The starting design is an antibody Fv modelled against a bacterial fumarase C C-terminal domain-containing protein. Everything here, structures and binding outcomes alike, is a computational prediction and not an assay result.

Target: MGLEARKDNIKRHLEDSLMTVTALTPKLGYDRAVQVAMTAFEKNISLREAVIILGLLSAEEFDDAVKFERMLGYKR

Starting design: VH: QVQLQQSGPELVKPGASVKISCKASGYNFIYKFINWVKQRPGQGLEWIGRIVAIRDHTNYSEKFKGKATLTADKSSSTAYMHLSSLTSVDSAVYFCARQGTGGGSFDAMDYWGQGTSVTVSS VL: DILLTQSPAILSVSPGERVSLSCRASQSIEDKLHWYQQRTNGSPRPLIKYASTLESGIPSRFSGSGSGTDFTLNINSVESEDIADYFCQQNFGMISTFGAGTKLELK

This is the structural model for those sequences.
């Protein structure tokens, strides 16, 4: 695979990860939520761990955000 | 109740190394950072770096890269700082301090150890 | 690194005076500034987090203000127990720094 095909694969992974991190955007904003997803992928850690190492959320704040999004989220 | 208990005073010769411990209790060790802070006699506070036991992720002040190495042991809830190639300017009290994350940032350091005195004798 | 400049370096006061301690950042740090008190032979303790939020257990005579580059710690009516060194600290991004401190002493 060439460089262009790798960029396309990375972009698709980021887009799929953004759908899983929509819960974080209200607290962090879009750019930070993307950063969390990229960090979790690059370091092979959970999104929960990534928010902590980036200094963005507590574990409890993450859990609350995910719970709230699940209550809202299935229609989209 | 949250407590950080540091190891005792060190008297060492120039060129030696020292390893200081900071044992945490009263909270879940892996979800909070431990910061290390230097204070020479009669001087201010200098931030050395921080560690969290998630993949031993660290941040270092540029000044202390190559001088300090931070590690953590999840099983004993203990953070360590290794200081190498000691000289007289390394004589100081060294504090560990707990730091949470939240609201999009690193919090204030809320609980501090008692400090560990390191004296490098000529 | 983000430089924090504290002034004055030493402030001599009488009990009951209102004092203001300054901390200036070399670039905008938003509200990511914390204040600490350190009494002689003691460990530092947090006073104010995020520029203006009083830490639990800290007397209401302490307050903080500012954002961006200019920050102030106020002590409304100084008590003898407030004689200490005061440090500001920034947590903007991944690298933290402290100011050099202000020593508060009795006249």
């Amino acid at each position: 695979m060439g460089l262009e095909a790798r960029k396309d694969n990375i972009k698709r992974h980021l887009e799929d990860s953004l759908m899983t991190v929509t819960a974080l955007t209200p607290k962090l904003g879009y750019d930070r939520a993307v950063q969390v997803a990229m960090t979790a992928f690059e370091k092979n850690i959970s999104l929960r761990e990534a928010v902590i190492i980036l200094g963005l959320l507590s574990a409890e704040e993450f859990d609350d955000a995910v719970k709230f999004e699940r209550m809202l989220g299935y229609k989209r | 109740q949250v407590q950080l208990q540091q190891s005792g005073p060190e008297l060492v010769k120039p060129g030696a190394s020292v390893k200081i411990s900071c044992k945490a209790s009263g909270y879940n060790f892996i979800y909070k950072f431990i910061n290390w802070v230097k204070q020479r006699p009669g001087q201010g506070l200098e931030w050395i770096g921080r560690i969290v036991a998630i993949r031993d992720h660290t941040n270092y002040s540029e000044k202390f890269k190559g001088k300090a190495t931070l590690t953590a042991d999840k099983s004993s809830s203990t953070a360590y700082m290794h200081l190498s190639s000691l000289t007289s300017v390394d004589s100081a009290v060294y504090f560990c301090a707990r730091q949470g994350t939240g609201g999009g940032s690193f919090d204030a350091m809320d609980y501090w150890g008692q400090g560990t005195s390191v004296t490098v004798s000529s | 690194d983000i430089l924090l400049t504290q002034s004055p370096a030493i402030l001599s006061v009488s009990p009951g005076e209102r004092v203001s301690l300054s901390c200036r950042a070399s670039q905008s740090i938003e509200d990511k500034l914390h204040w600490y008190q350190q009494r002689t032979n003691g460990s530092p303790r947090p006073l104010i987090k995020y520029a203006s939020t009083l830490e639990s257990g800290i007397p209401s005579r302490f307050s903080g203000s500012g954002s961006g580059t200019d920050f102030t710690l106020n002590i409304n009516s100084v008590e003898s127990e407030d004689i200490a060194d005061y440090f500001c600290q920034q947590n903007f991004g991944m690298i933290s720094t402290f100011g050099a401190g202000t020593k508060l002493e009795l006249k």

H: and L: mark the antibody's heavy and light chains, and residues without a prefix belong to the target. Numbering is sequential along each chain and follows no antibody scheme.

The heavy chain makes nearly all the contacts. CDR-H1 and CDR-H2 cover the target helix carrying Arg48, Glu49, Ile52 and Ile53. CDR-H3 runs along the loop from Gly55 to Ser58, largely through backbone hydrogen bonds. The light chain touches only Leu54.

## Trial 1

The replacements are H:Phe33→Leu and H:Gly103→Leu. The phenylalanine rests against Ile52 and Ile53, and the glycine's backbone hydrogen-bonds to Glu61. Owing to this pair, the complex is predicted to weaken greatly. No reliable pose emerges, so new contacts cannot be read. Losing the ring or crowding CDR-H3 could each be responsible.

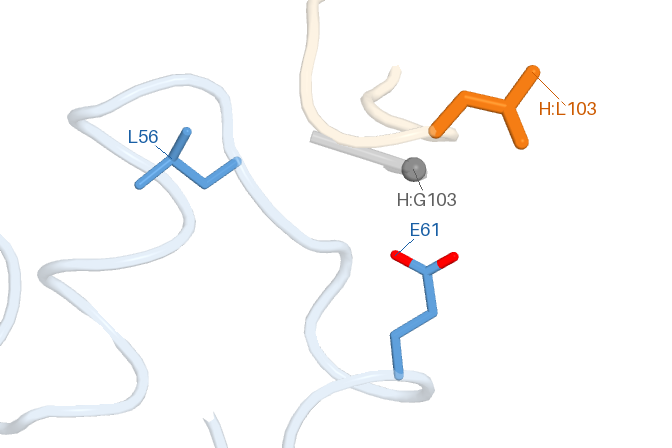
H:Gly103→Leu overlaid on the earlier pose near Leu56 and Glu61, with the old side chain gray, the new one orange and target residues blue. Here and below, any dashes link polar atoms that lie close in one sampled model; the discussion ignores those that don't recur across predictions.

## Trial 2

This trial combines H:Thr101→Tyr, H:Gly102→Tyr, H:Gly104→Ile and L:Met94→Leu. The threonine touches Gly55 and hydrogen-bonds to the backbones of Leu57 and Ser58. H:Gly102 grazes the same loop, H:Gly104 makes a backbone bond with Leu56, and the methionine touches Leu54. Predicted binding is far looser than the start's, with no dependable pose. So much added bulk may keep the two backbones apart.

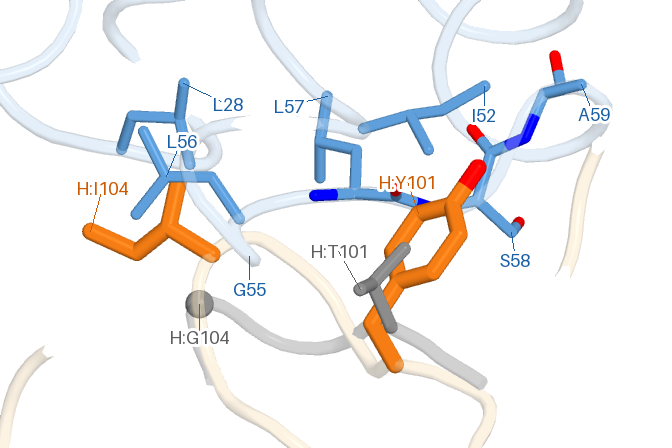
H:Thr101→Tyr and H:Gly104→Ile overlaid on the earlier pose, with Leu28, Ile52 and Gly55 through Ala59.

## Trial 3

Here the replacements are H:Tyr31→Phe, H:Phe33→Glu, H:Gly104→Arg and H:Ser105→Phe. The tyrosine hydrogen-bonds to Arg48 and touches Ile52 and Ala59, and H:Phe33 covers the two isoleucines. H:Gly104 and H:Ser105 bond to the backbones of Leu56 and Gly55, respectively. Upon these changes, the complex is expected to form much less readily, and its pose is uncertain. Plausible costs include the lost hydroxyl and a carboxylate facing hydrophobic side chains.

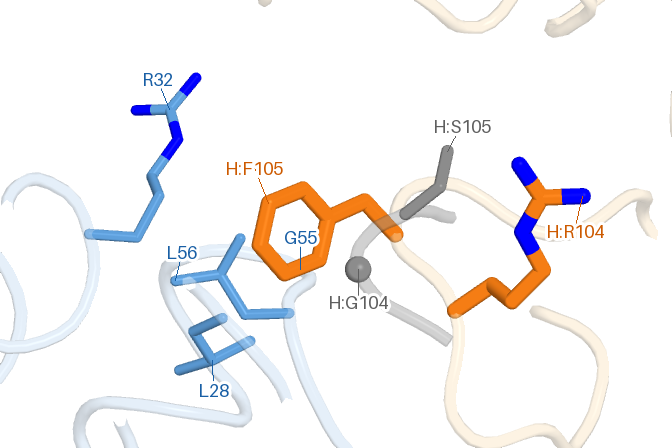
H:Ser105→Phe and H:Gly104→Arg overlaid on the earlier pose, with Leu28, Arg32, Gly55 and Leu56.

## Trial 4

H:Tyr31→Asp comes with H:Ile54→Val, H:Asp56→Ser and L:Asn91→Ser. The tyrosine bonds to Arg48, the isoleucine sits against Glu49, Ile52 and Ile53, and the other two make no lasting target contact. With this set, the modelled complex weakens and has no trustworthy pose. Both contacting side chains become shorter and may fall short of their partners.

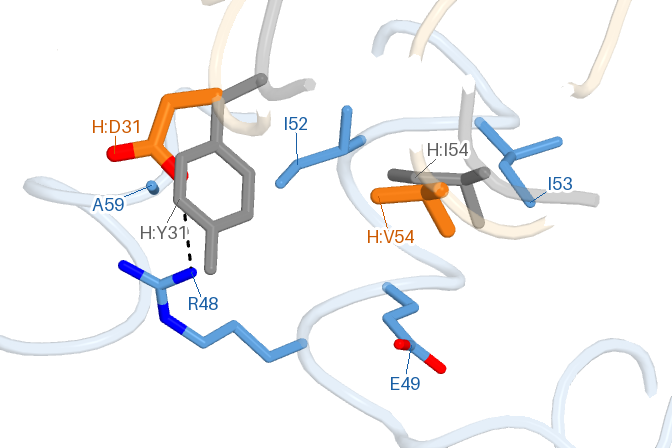
H:Tyr31→Asp and H:Ile54→Val with Arg48, Glu49, Ile52, Ile53 and Ala59.

## Trial 5

The replacements are H:Tyr31→Phe, H:Arg55→Asn, H:Gly102→Ala and H:Gly104→Asn. The tyrosine bonds to Arg48, while the arginine bonds to the Asn44 backbone and touches Ile45. Both glycines line the target loop. This variant is predicted to bind far more loosely, with its placement unresolved. Phenylalanine cannot make the tyrosine's hydrogen bond and asparagine lacks arginine's reach, but the individual costs are unknown.

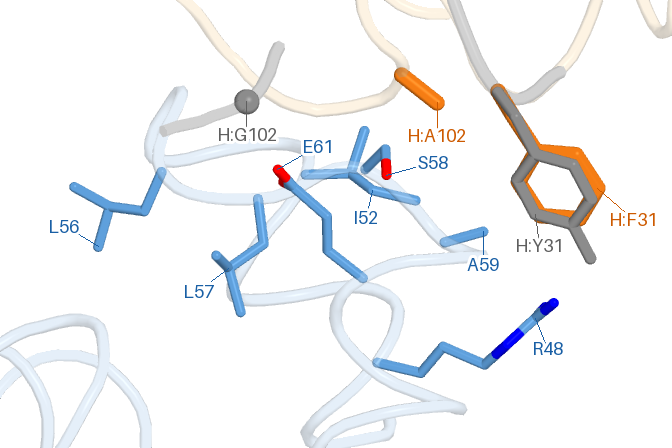
H:Tyr31→Phe and H:Gly102→Ala overlaid on the earlier pose, with Arg48, Ile52, Leu56 through Ala59, and Glu61.

## Trial 6

Now H:Arg55→Gly joins H:Gly102→Leu, H:Gly103→Tyr and H:Phe106→Trp. The arginine contacts Asn44 and Ile45, and the glycines lie near Glu61. The phenylalanine rests on Leu54 and Gly55, bonding to the latter's backbone. The computed complex forms far less readily and settles into no clear pose. Removing a CDR-H2 anchor while enlarging CDR-H3 probably disturbs both parts of the site.

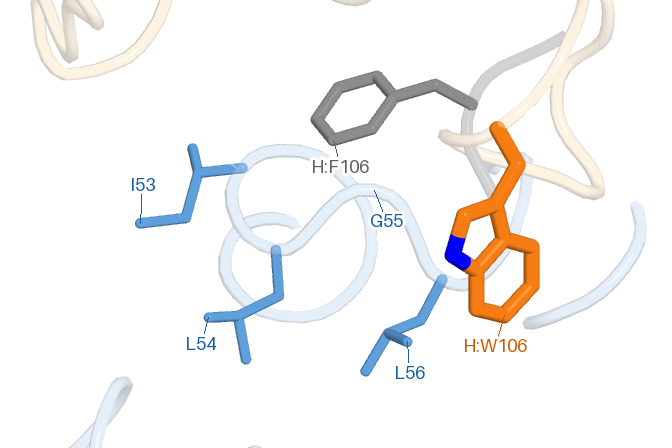
H:Phe106→Trp overlaid on the earlier pose, with Ile53 through Leu56.

## Trial 7

H:Phe33→Tyr alone adds a hydroxyl to the ring against Ile52 and Ile53. Owing to this replacement, the complex is predicted to weaken, so the start remains the best design so far.

The tyrosine touches Ile53 and hydrogen-bonds to its backbone, but leaves Ile52. H:Arg55 trades its Asn44 bond for a salt bridge with Glu49, H:Ile54 loses Ile53, and H:Thr101 loses its Ser58 bond. In this setting, the new hydrogen bond apparently does not repay the rearrangement.

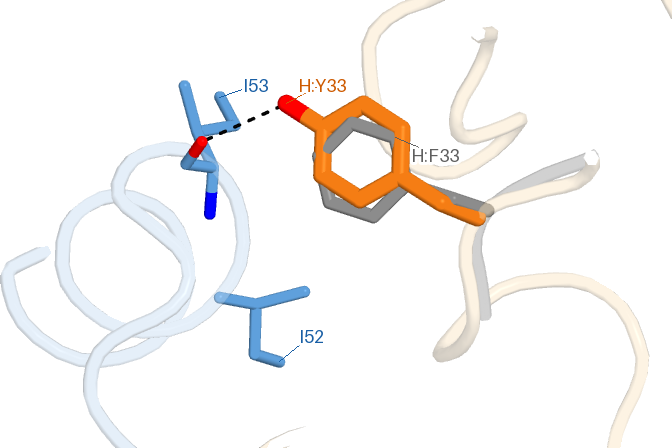
H:Phe33→Tyr beside Ile52 and Ile53.

## Trial 8

H:Ile30→Thr in CDR-H1 is paired with L:Asn91→Ser in CDR-L3. Neither original residue keeps a contact with the target. The variant is predicted to bind more tightly and becomes the best design so far, so both replacements carry forward. The new residues also stay off the target, and L:Met94 loses Leu54. The contacts do not explain the gain.

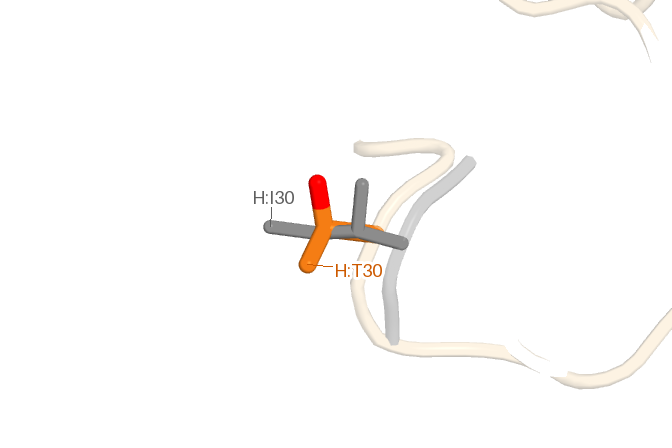
H:Ile30→Thr, with no target residue close enough to draw.

## Trial 9

H:Thr101→Arg replaces the threonine that touches Gly55 and bonds to the backbones of Leu57 and Ser58. Upon this change, the complex is expected to form far less readily than with the best design so far, and no reliable pose remains. The likely reason is fit: a short hydroxyl-bearing side chain can nestle against the target backbone where a long, charged one cannot.

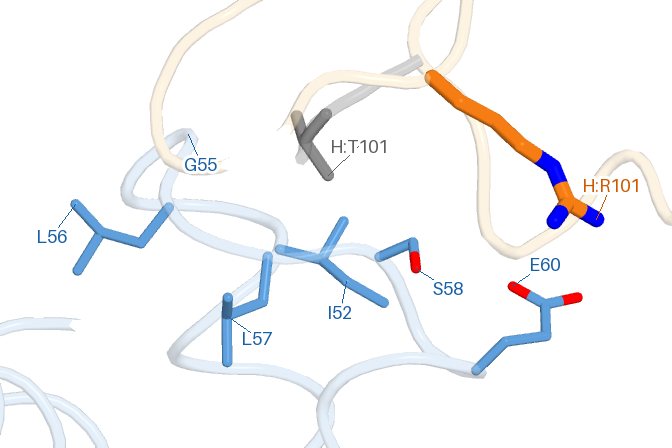
H:Thr101→Arg overlaid on the earlier pose, with Ile52, Gly55 through Ser58, and Glu60.

## Trial 10

The single replacement is H:Tyr31→Glu. At this stage the tyrosine hydrogen-bonds to Arg48 and touches Ile52. With it replaced, the modelled complex strengthens, and this becomes the best design so far.

The glutamate forms a salt bridge with Arg48 and touches Ala59. Charge pairing probably outweighs the lost Ile52 contact. The aspartate of trial 4 has the same charge, but it is shorter and came with other replacements.

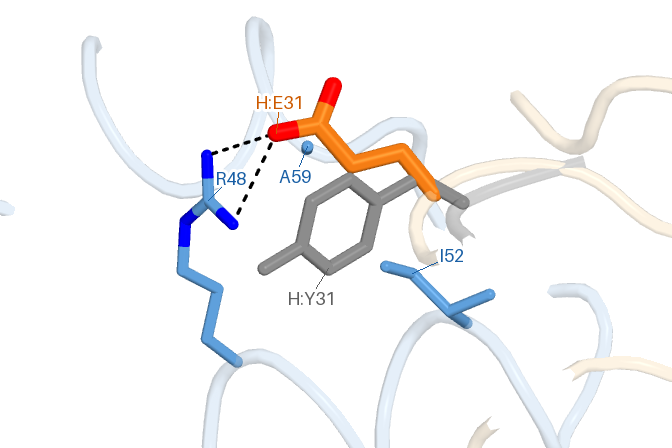
H:Tyr31→Glu with Arg48, Ile52 and Ala59.

## Trial 11

H:Ala108→Pro alters a CDR-H3 residue with no lasting target contact. Predicted binding is much looser than for the best design so far, and the pose becomes uncertain. Proline restricts backbone angles and removes an amide hydrogen, so it may distort the loop that meets the target.

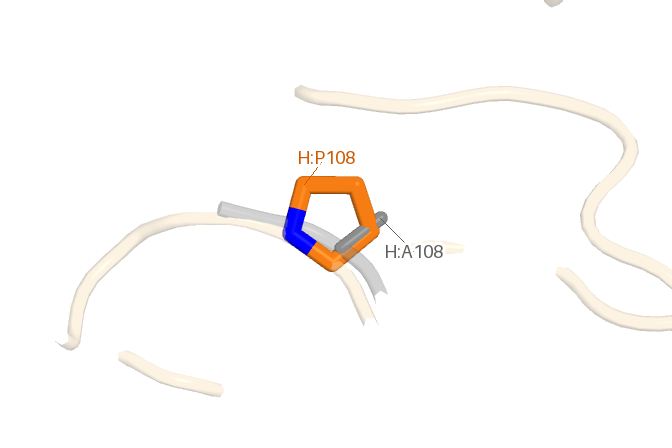
H:Ala108→Pro overlaid on the earlier pose, with no target residue close enough to draw.

## Trial 12

This trial combines H:Ile54→Val, H:His57→Trp, H:Gly103→Asn and H:Gly104→Leu. The isoleucine now touches Ile45, Glu49, Ile52 and Ile53, and the histidine touches Ile53. The glycines bond through their backbones to Glu61 and Leu56, respectively. Upon these replacements, the complex is predicted to form less readily, and none is kept.

The tryptophan adds Lys43, and the leucine reaches Leu28 and Arg32 while keeping the Leu56 bond. However, the valine loses Ile52 and the asparagine loses the Glu61 bond. These losses may outweigh the gains.

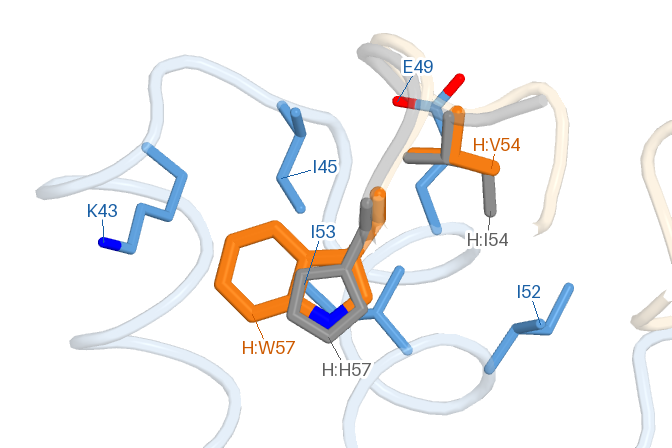
H:Ile54→Val and H:His57→Trp with Lys43, Ile45, Glu49, Ile52 and Ile53.

## Trial 13

The replacements are H:Phe33→Tyr, H:Gly104→Leu, H:Asp107→Asn and L:Ser96→Asp. The phenylalanine lies against Ile52 and Ile53, the glycine bonds to the Leu56 backbone, and the other two have no persistent target contact. Owing to this combination, the computed complex strengthens, and all four pass into the best design so far.

The tyrosine again bonds to the Ile53 backbone, this time without the losses at neighboring residues seen in trial 7. The leucine meets Leu28 and Arg32, and H:Gly103 gains a backbone bond with Leu56. H:Asn107 and L:Asp96 stay off the target. Wider packing plausibly helps, but no single replacement can take the credit.

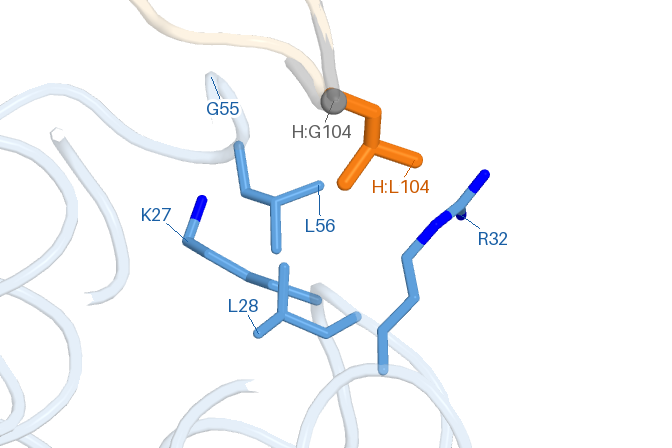
H:Gly104→Leu with Lys27, Leu28, Arg32, Gly55 and Leu56.

## Trial 14

H:Thr101→Tyr is paired with H:Leu104→Trp. The threonine holds the target loop from Gly55 to Ser58, and the leucine contacts Leu28, Arg32 and the Leu56 backbone. The variant is expected to bind far more loosely than the best design so far, with no dependable pose. Trials 2 and 9 suggest that H:101 lacks room for a large residue, which leaves the tryptophan's own effect unclear.

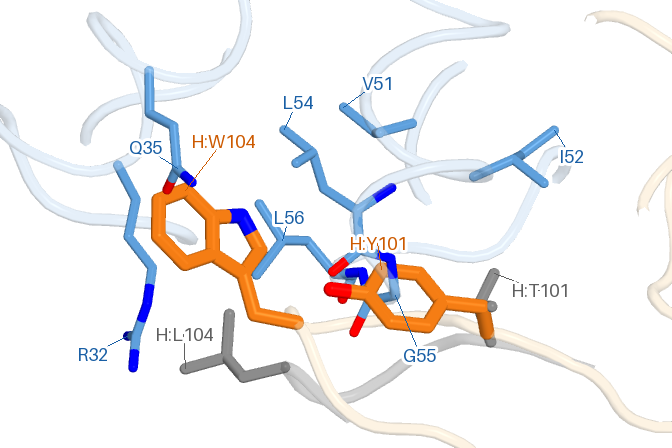
H:Leu104→Trp and H:Thr101→Tyr overlaid on the earlier pose, with Arg32, Gln35, Val51, Ile52 and Leu54 through Leu56.

## Trial 15

The replacements are H:Tyr33→Thr and H:Ile54→Leu. The tyrosine touches and bonds to Ile53, and the isoleucine sits among Ile45, Glu49, Ile52 and Ile53. Upon this pair, the modelled complex forms much less readily, its pose is unresolved, and neither is kept. Threonine probably cannot span the distance the ring covers, and leucine's different branching may fit the helix poorly.

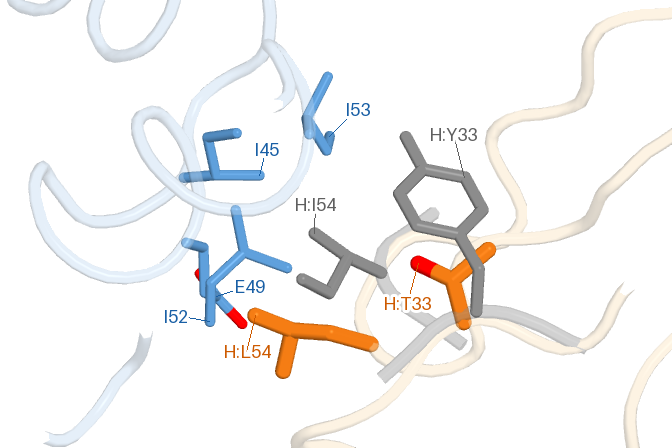
H:Ile54→Leu and H:Tyr33→Thr overlaid on the earlier pose, with Ile45, Glu49, Ile52 and Ile53.

## What the target asks of a binder

The best design overall comes from trial 13, with a confidently modelled interface and far better predicted binding than the start. It carries H:Ile30→Thr, H:Tyr31→Glu, H:Phe33→Tyr, H:Gly104→Leu, H:Asp107→Asn, L:Asn91→Ser and L:Ser96→Asp.

Final design: VH: QVQLQQSGPELVKPGASVKISCKASGYNFTEKYINWVKQRPGQGLEWIGRIVAIRDHTNYSEKFKGKATLTADKSSSTAYMHLSSLTSVDSAVYFCARQGTGGLSFNAMDYWGQGTSVTVSS VL: DILLTQSPAILSVSPGERVSLSCRASQSIEDKLHWYQQRTNGSPRPLIKYASTLESGIPSRFSGSGSGTDFTLNINSVESEDIADYFCQQSFGMIDTFGAGTKLELK

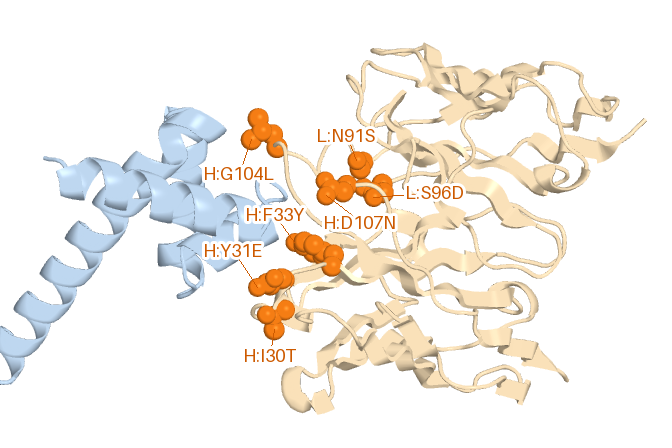
The whole final complex, with the target pale blue, the binder pale orange and side chains that differ from the start as orange spheres.

Along the target helix, the predictions favor glutamate at H:31 to pair with Arg48, even though the like-charged Glu60 is close. They favor an aromatic ring at H:33 against Ile53, with tyrosine's merit depending on its surroundings. Isoleucine at H:54 covers Ile45, Ile52 and Ile53, supported by H:His57 on Ile53 and by H:Arg55, which bonds to the backbones of Lys43 and Asn44.

Along the target loop, they favor close backbone pairing, with threonine at H:101, glycines at H:102 and H:103, and H:Ser105 and H:Phe106 against Gly55. H:104 has room for a leucine that reaches Leu28 and Arg32.

The clearest things to avoid, each tested alone, are arginine at H:101 and proline at H:108. The predictions also disfavor non-aromatic residues at H:33, substitutes for H:Ile54 or H:Arg55, and side chains at H:102 or H:103, although that evidence comes only from combined replacements.